Designing a Two-Helix Contact Surface Against a DUF5615 Domain Protein

The target is a DUF5615 domain-containing protein from Planctomycetota, and the binder is a minibinder of 82 residues. Every structure, contact and binding outcome described here is computed, not measured in an experiment.

Target sequence: MRTVIRFHLDENMPKAVAEGLRLRGRDVTTTNEVGLLGASDPEQLSFAHKNGRVIVTQDDDLLTLAAEGSEHSGIVFWTAKRAMGQLIKELDALCYELSAKDMLGQIRFL
Starting binder sequence: QSEAERILSEVLEEMERDYEEYLKRRSSGGSKGELREVLREDMKRYFRQVRREFDRHRLYDEEAREVLQEVFEVMAELMRRA

Predicted starting complex, target first:
């Protein structure tokens, strides 16, 4: 039985992305909702990993942590020139394409 | 050669040059911790440089994403070896 991707959005992600994913039935947390506002990048990455969530971010310091060997359950890096609606659609599509297991330790650029 | 490929080639050359300098300083008795920190900051700078160049040239297609993936994979390999 494959597990469905669950997301964690960092504090710089627009709230509309979380709302749009939830309208499509996706399981999403945000930095603000889990009390991590102001937390360091290692703390956010650790939270997402401990909770088996793919983190969605534009912060390249998270990529550096991953490159140095920090464990994670997946990172989606958003390259910023996409409409929010397109990002929502692509994150939703990712859940049909890949399982949470497939995303372990993986980076996807969107 | 596309612009994304040119940017990739230039950054990979810089990354390799800095990694070789790291190895040289390590073998000459330099502190691993200090030298690794310098290398880490250089790698972060290269990744940000690629992103800035892609923004300047409006490079947001699949090729640009593939270049970002390759830069990340090289960075990860070099940092693992360091």
């Amino acid at each position: 039985m494959r597990t469905v991707i669950r997301f964690h959005l960092d504090e710089n992600m627009p709230k509309a992305v979380a709302e749009g994913l939830r309208l499509r039935g996706r399981d999403v947390t945000t930095t603000n909702e889990v009390g991590l506002l102001g937390a360091s990048d290692p703390e956010q990455l650790s939270f997402a990993h401990k909770n088996g969530r793919v983190i969605v971010t534009q912060d390249d310091d998270l990529l550096t942590l991953a490159a140095e060997g920090s464990e994670h359950s997946g990172i989606v890096f958003w390259t910023a020139k996409r409409a929010m609606g397109q990002l929502i659609k692509e994150l939703d599509a990712l859940c049909y394409e890949l399982s949470a297991k497939d995303m372990l330790g993986q980076i996807r650029f969107l | 050669q596309s612009e994304a490929e040119r940017i990739l080639s230039e950054v990979l050359e810089e990354m390799e040059r800095d990694y070789e300098e790291y190895l040289k300083r390590r073998s000459s008795g330099g502190s691993k911790g200090e030298l690794r920190e310098v290398l880490r900051e250089d790698m972060k700078r290269y990744f940000r440089q690629v992103r800035r160049e892609f923004d300047r040239h409006r490079l947001y297609d699949e090729e640009a994403r593939e270049v970002l993936q390759e830069v990340f994979e090289v960075m990860a390999e070099l940092m693992r070896r360091a």

The site on the target poses a mixed chemical problem. One of its helices presents acids (D60, D61, E68) beside small or greasy residues (L63, A66, A67). Neighboring strands add F77, I107 and F109, while K81, R82 and R108 bring positive charge. A binder must therefore pair charges and bury hydrophobic surface within a small area.

The starting binder meets this site with helix 2, helix 3 and the loop between them. On helix 2, R40, K44 and R51 form salt bridges with target E68, D61 and D60, and F47 reaches L63, F77 and F109. On helix 3, F72 fills the space around L63, A66, A67 and I107, and A76 sits against A67. Loop residue Y60 lies against K81. This design is the first baseline, and each mutant below is compared with the baseline of its moment.

1. The first mutant combines R40I on helix 2 with F72R on helix 3, and it is predicted to bind far worse. In the baseline, R40 pairs with target E68 and touches T64, while F72 sits among L63, A66, A67 and I107. The model finds no reliable placement for the mutant, so its new contacts cannot be read. A plausible reason is that isoleucine cannot pair with an acid and arginine brings charge to a greasy pocket. The two effects are not separated, and the baseline stays.

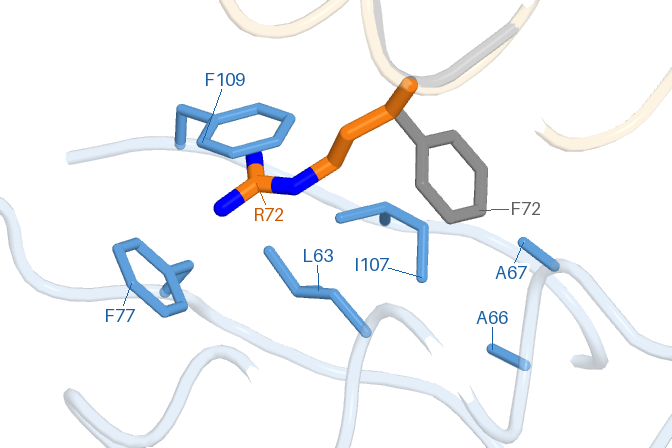
Close-up of F72R laid onto the earlier design's pose, with the old side chain in gray, the new one in orange, and target residues L63, A66, A67, F77, I107 and F109 in blue. Dashes in these pictures mark polar contacts in a single prediction; some don't hold up in repeat predictions, and the text doesn't count them.

2. With R51D on helix 2 and Q69M on helix 3, the mutant is predicted to bind about as well as the baseline, which is kept. R51 gives up its salt bridge with target D60 and its contact with F77; D51 instead pairs with K81. M69 keeps the contact of Q69 with F109 and adds I107. Nearby, K44 shifts from T64 to D60, and F47 leaves D60. The even result may reflect one charge pair being traded for another.

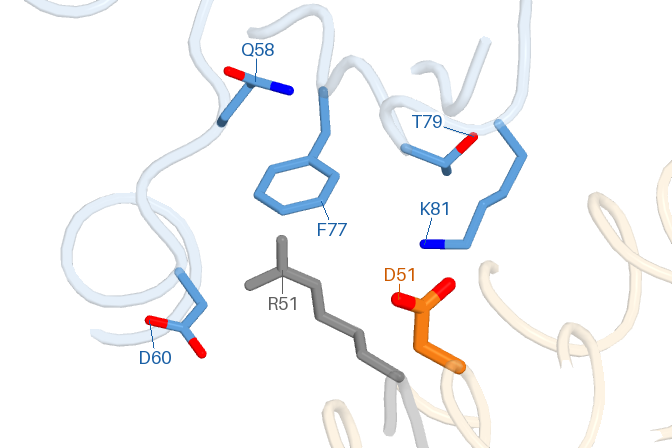
Close-up of R51D, with target residues Q58, D60, F77, T79 and K81.

3. Y60F, a single substitution in the loop, leaves predicted binding essentially unchanged. Y60 rests against target K81, whereas F60 only grazes K81 and R82. The two side chains differ by one hydroxyl group, which probably contributes little here. The baseline still carries Y60.

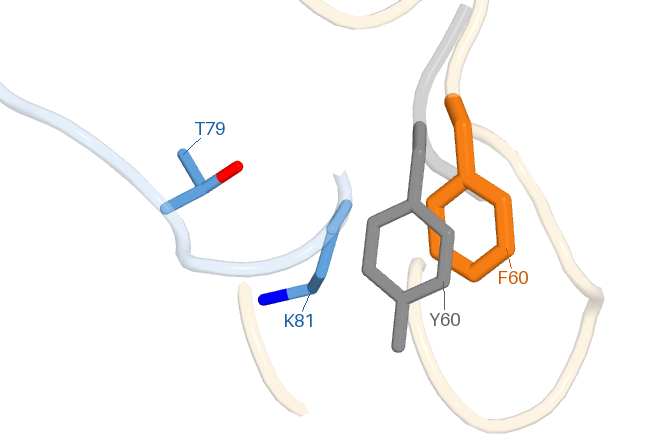
Close-up of Y60F, with target residues T79 and K81.

4. F47L, on helix 2, is also predicted to bind on a par with the baseline, and it is not carried forward. F47 touches D60, L63, F77 and F109 on the target; the smaller L47 keeps only L63. Elsewhere, Y60 loses K81 and M75 loses A67. So many lost contacts would suggest a penalty, and the contacts do not explain why none is predicted.

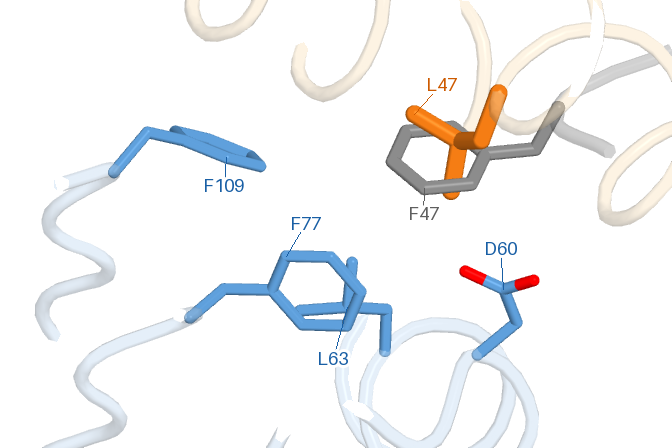
Close-up of F47L, with target residues D60, L63, F77 and F109.

5. The next mutant pairs M43L on helix 2 with F72H on helix 3; it is predicted to bind better and becomes the new baseline. H72 still lies against L63, A67 and I107, exchanges A66 for F109, and gains a hydrogen bond to the backbone of L63. Histidine is both aromatic and polar, so it can plausibly fill this pocket while also hydrogen bonding. Residue 43 has no steady target contact before or after, but the gain belongs to the pair, since neither substitution is tested alone.

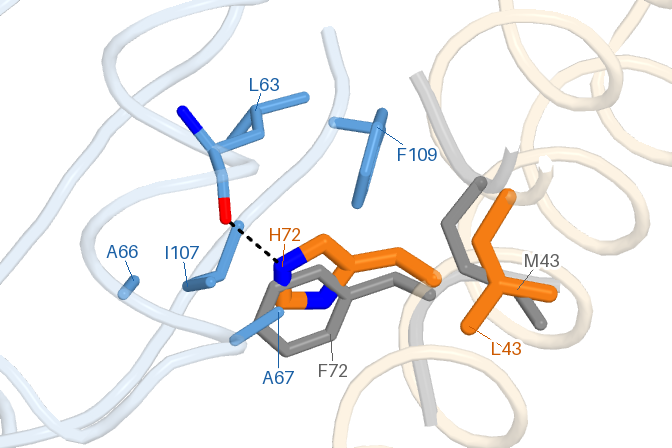
Close-up of F72H and M43L, with target residues L63, A66, A67, I107 and F109.

6. Two helix 3 positions change together in R65Y, H72G, and the mutant is predicted to bind far worse. R65 lies along F109 and L110 but close to R82, a like charge; H72 holds the pocket contacts just described. No trustworthy placement emerges for either new residue. Glycine has no side chain to fill the pocket, which may account for part of the loss, though the share due to Y65 is unknown. H72 and R65 remain in the baseline.

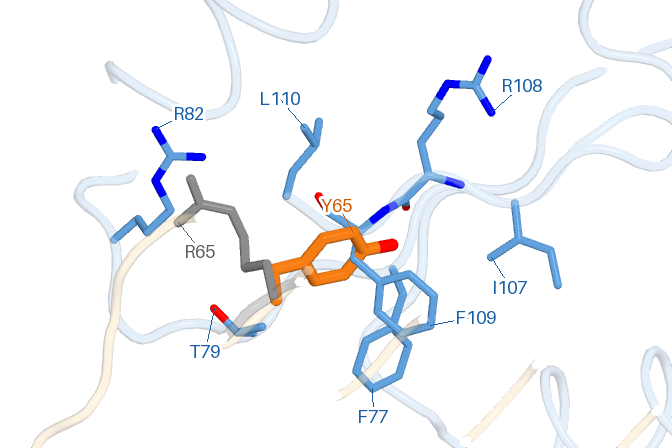
Close-up of R65Y laid onto the earlier design's pose, with target residues F77, T79, R82, I107, R108, F109 and L110.

7. R51K on helix 2, joined by Y60Q in the loop, gives a mutant predicted to bind far worse. The baseline R51 pairs with target D60 and touches F77, and Y60 touches K81. The modelled mutant is too uncertain to show what replaces these contacts. Lysine keeps the positive charge, so charge alone does not account for the drop, and the pair leaves open which substitution matters more. Neither is adopted.

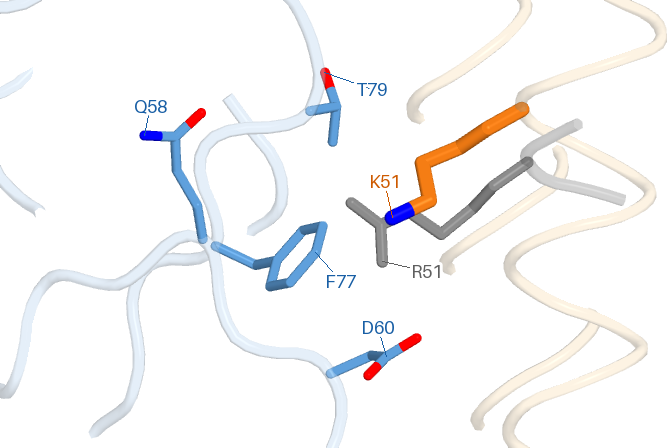
Close-up of R51K, with target residues Q58, D60, F77 and T79.

8. Combining R40K on helix 2 with Y60R in the loop also yields a mutant predicted to bind far worse. K40 preserves everything R40 does, including the salt bridge with target E68 and the contact with T64. R60, however, has no steady contact, perhaps because its charge is repelled by nearby K81 and R82. F47 also loses F109 and R48 loses D60, while R65 gains a hydrogen bond to the backbone of F109 and M75 reaches T64. The contacts point toward R60 without proving it, and the baseline is unchanged.

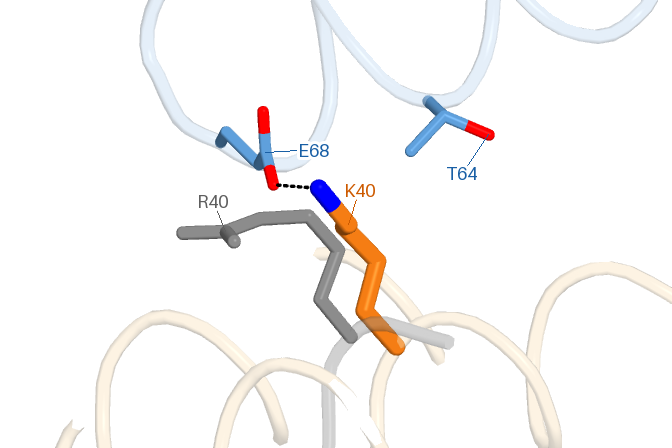
Close-up of R40K, with target residues T64 and E68.

9. R65Q, alone on helix 3, is predicted to bind worse, so R65 stays. Q65 keeps the contacts with target F109 and L110, and it removes the like charge near R82. On charge grounds this might have been expected to help; the listed contacts do not explain the loss.

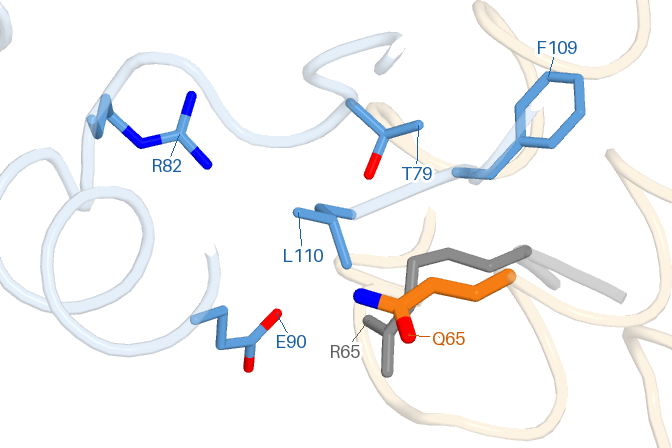
Close-up of R65Q, with target residues T79, R82, E90, F109 and L110.

10. For K44R on helix 2 with Y60M in the loop, predicted binding is far worse. K44 forms a salt bridge with target D61 and touches T64, and Y60 touches K81. No dependable interface is modelled for the mutant. Arginine is also positive, so a lost charge is not the reason; its larger size may fit poorly, but M60 could equally be responsible. The baseline keeps K44 and Y60.

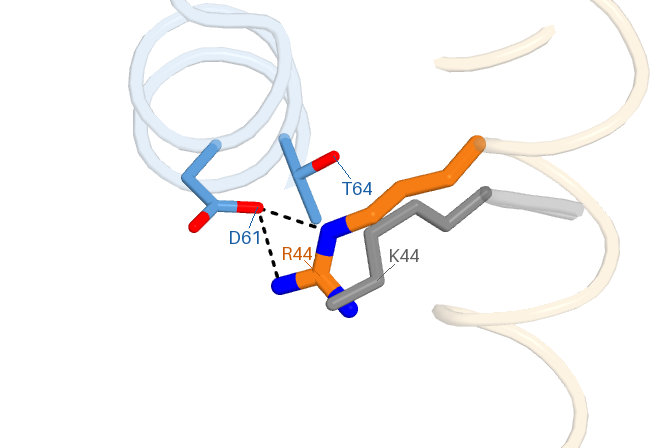
Close-up of K44R, with target residues D61 and T64.

11. A76F, a single substitution on helix 3, is predicted to bind far worse. A76 sits directly against target A67, where two small side chains meet. The model cannot place F76 with confidence, and the likeliest reason is size: a bulky ring has little room at such a close contact. A76 is retained.

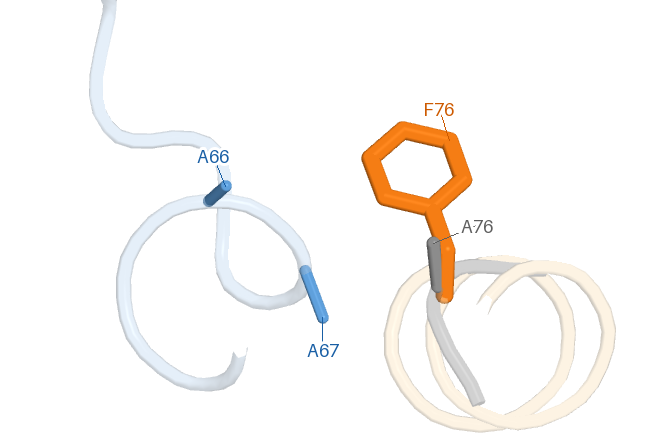
Close-up of A76F, with target residues A66 and A67.

12. At the same position, A76P is likewise predicted to bind far worse. Proline is not large, but it disrupts helices, and residue 76 lies within helix 3. Damage to the helix that carries the contact with target A67 is a reasonable inference, although the mutant's own interface is unresolved. The baseline again keeps alanine.

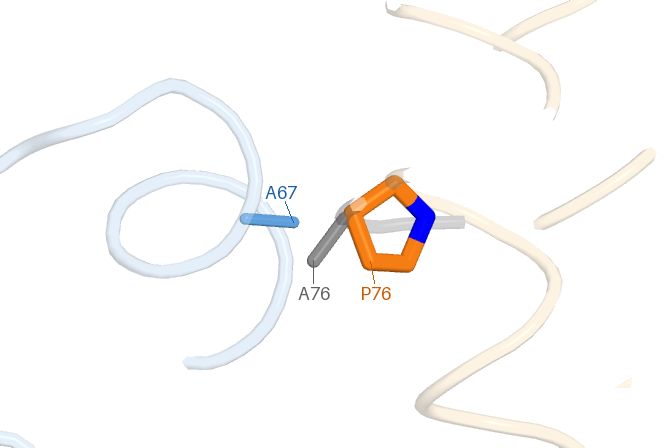
Close-up of A76P, with target residue A67.

13. F47T and R51H, both on helix 2, together give a mutant predicted to bind far worse. In the current baseline F47 touches target D60, L63 and F109, while R51 pairs with D60 and lies against F77. Neither T47 nor H51 can be placed reliably. Threonine offers less greasy surface than phenylalanine, which may hurt beside L63 and F109, but the contribution of H51 cannot be separated. Both original residues stay.

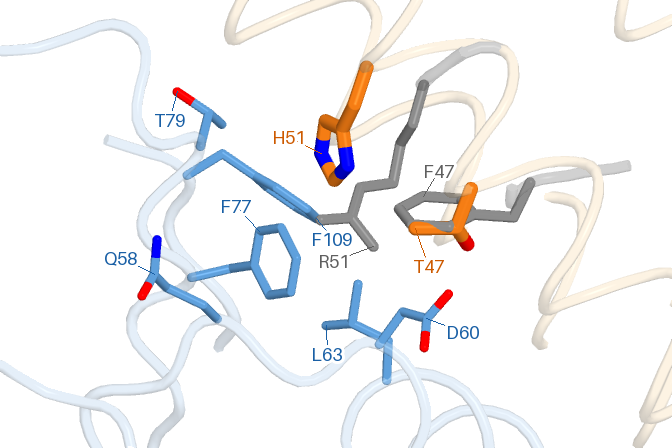
Close-up of R51H and F47T, with target residues Q58, D60, L63, F77, T79 and F109.

14. F47L returns, now with R52D beside it on helix 2, and this mutant is predicted to bind better, so both substitutions enter the baseline. L47 keeps only F109 of the contacts F47 had, and residue 52 has no steady target contact before or after. Around them, L43 gains T64, K44 gains D60 and R51 gains T79, while R48 loses D60 and D61 and R51 loses its salt bridge with D60. The smaller leucine may let the helix settle differently, but the gain cannot be assigned to either substitution.

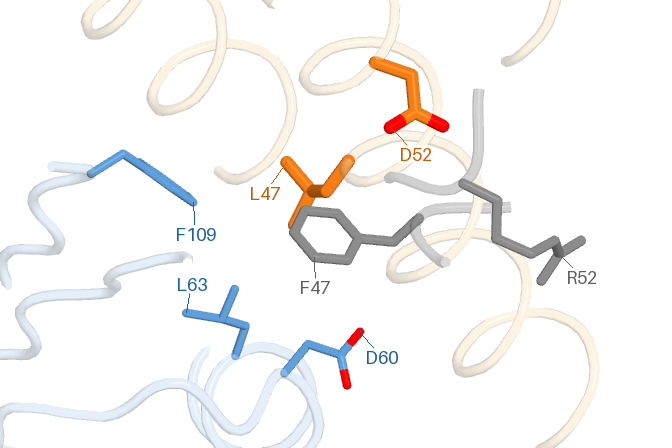
Close-up of F47L and R52D, with target residues D60, L63 and F109.

15. R65Q is tried again on this altered baseline, and now it is predicted to bind better and is carried forward. R65 lies against F109 and L110 and pairs with target E90, but sits near the like charge of R82. Q65 gives up E90 and L110, touches R108 and F109, and hydrogen bonds to the backbone of F109; Q69 gains a hydrogen bond to the backbone of I107. A neutral, polar side chain plausibly suits this basic edge once the surrounding contacts allow it to bond.

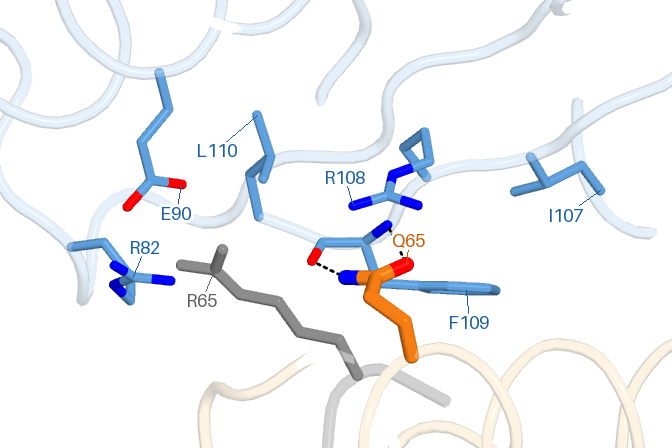
Close-up of R65Q, with target residues R82, E90, I107, R108, F109 and L110.

16. The mutant with R40Q on helix 2 and Q65I on helix 3 is predicted to bind far worse, and the baseline stands. R40 holds its salt bridge with target E68, and Q65 its hydrogen bond to the backbone of F109. No convincing pose shows what follows. Neutral glutamine cannot form that salt bridge, and isoleucine's side chain cannot hydrogen bond, so either loss could contribute.

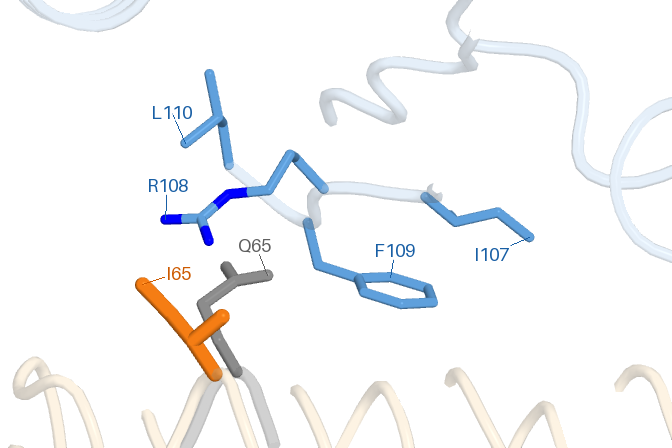
Close-up of Q65I laid onto the earlier design's pose, with target residues I107, R108, F109 and L110.

The overall best is therefore the mutant from paragraph 15, which carries M43L, F47L, R52D, R65Q and F72H and is predicted to bind far better than the starting design.

Final binder sequence: QSEAERILSEVLEEMERDYEEYLKRRSSGGSKGELREVLREDLKRYLRQVRDEFDRHRLYDEEAQEVLQEVHEVMAELMRRA

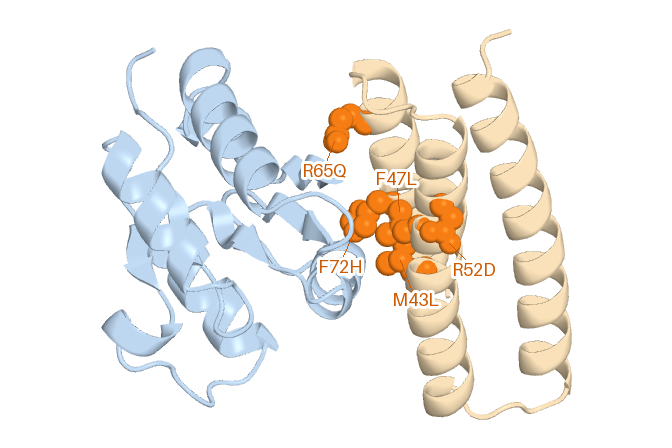
The whole final complex, with the target in pale blue, the binder in pale orange, and the side chains that differ from the start as orange spheres.

What does this target want from a binder? Along helix 2, the predictions favor positive side chains facing the target's acids: R40 toward E68 and K44 toward D61. Every mutant that changes either residue is predicted to bind far worse, but always alongside a second substitution, and K40 keeps the salt bridge, so the case is suggestive only. R51 ends by touching F77 and F109 and hydrogen bonding to T79 and the backbone of L110. Lysine and histidine there coincide with large predicted losses, yet aspartate, paired with Q69M, is tolerated in the starting design. At position 47, leucine is acceptable and threonine is doubtful. D52 finally forms a salt bridge with K81, which hints that an acid suits that basic edge.

Along helix 3, the clearest lesson is A76: the predictions favor a small residue that keeps the helix intact against A67, and both phenylalanine and proline fail there as single substitutions. Position 72 favors an aromatic side chain that can also hydrogen bond, as histidine does; arginine and glycine appear only in poorly predicted pairs. Position 65 depends on its surroundings, since glutamine is predicted to hurt in one baseline and help in a later one. A substitution that fails once may merit another test after its neighbors change.

In the loop, Y60 can lose its hydroxyl at no predicted cost, while glutamine, arginine and methionine are unproven because each arrives with a partner. On the whole, the predictions favor matching the acids with positive charge, keeping the contact at A67 small, and filling the pocket by L63 and I107 with a ring that can also hydrogen bond. They advise against bulk at A67 and, more tentatively, against added positive charge near K81 and R82.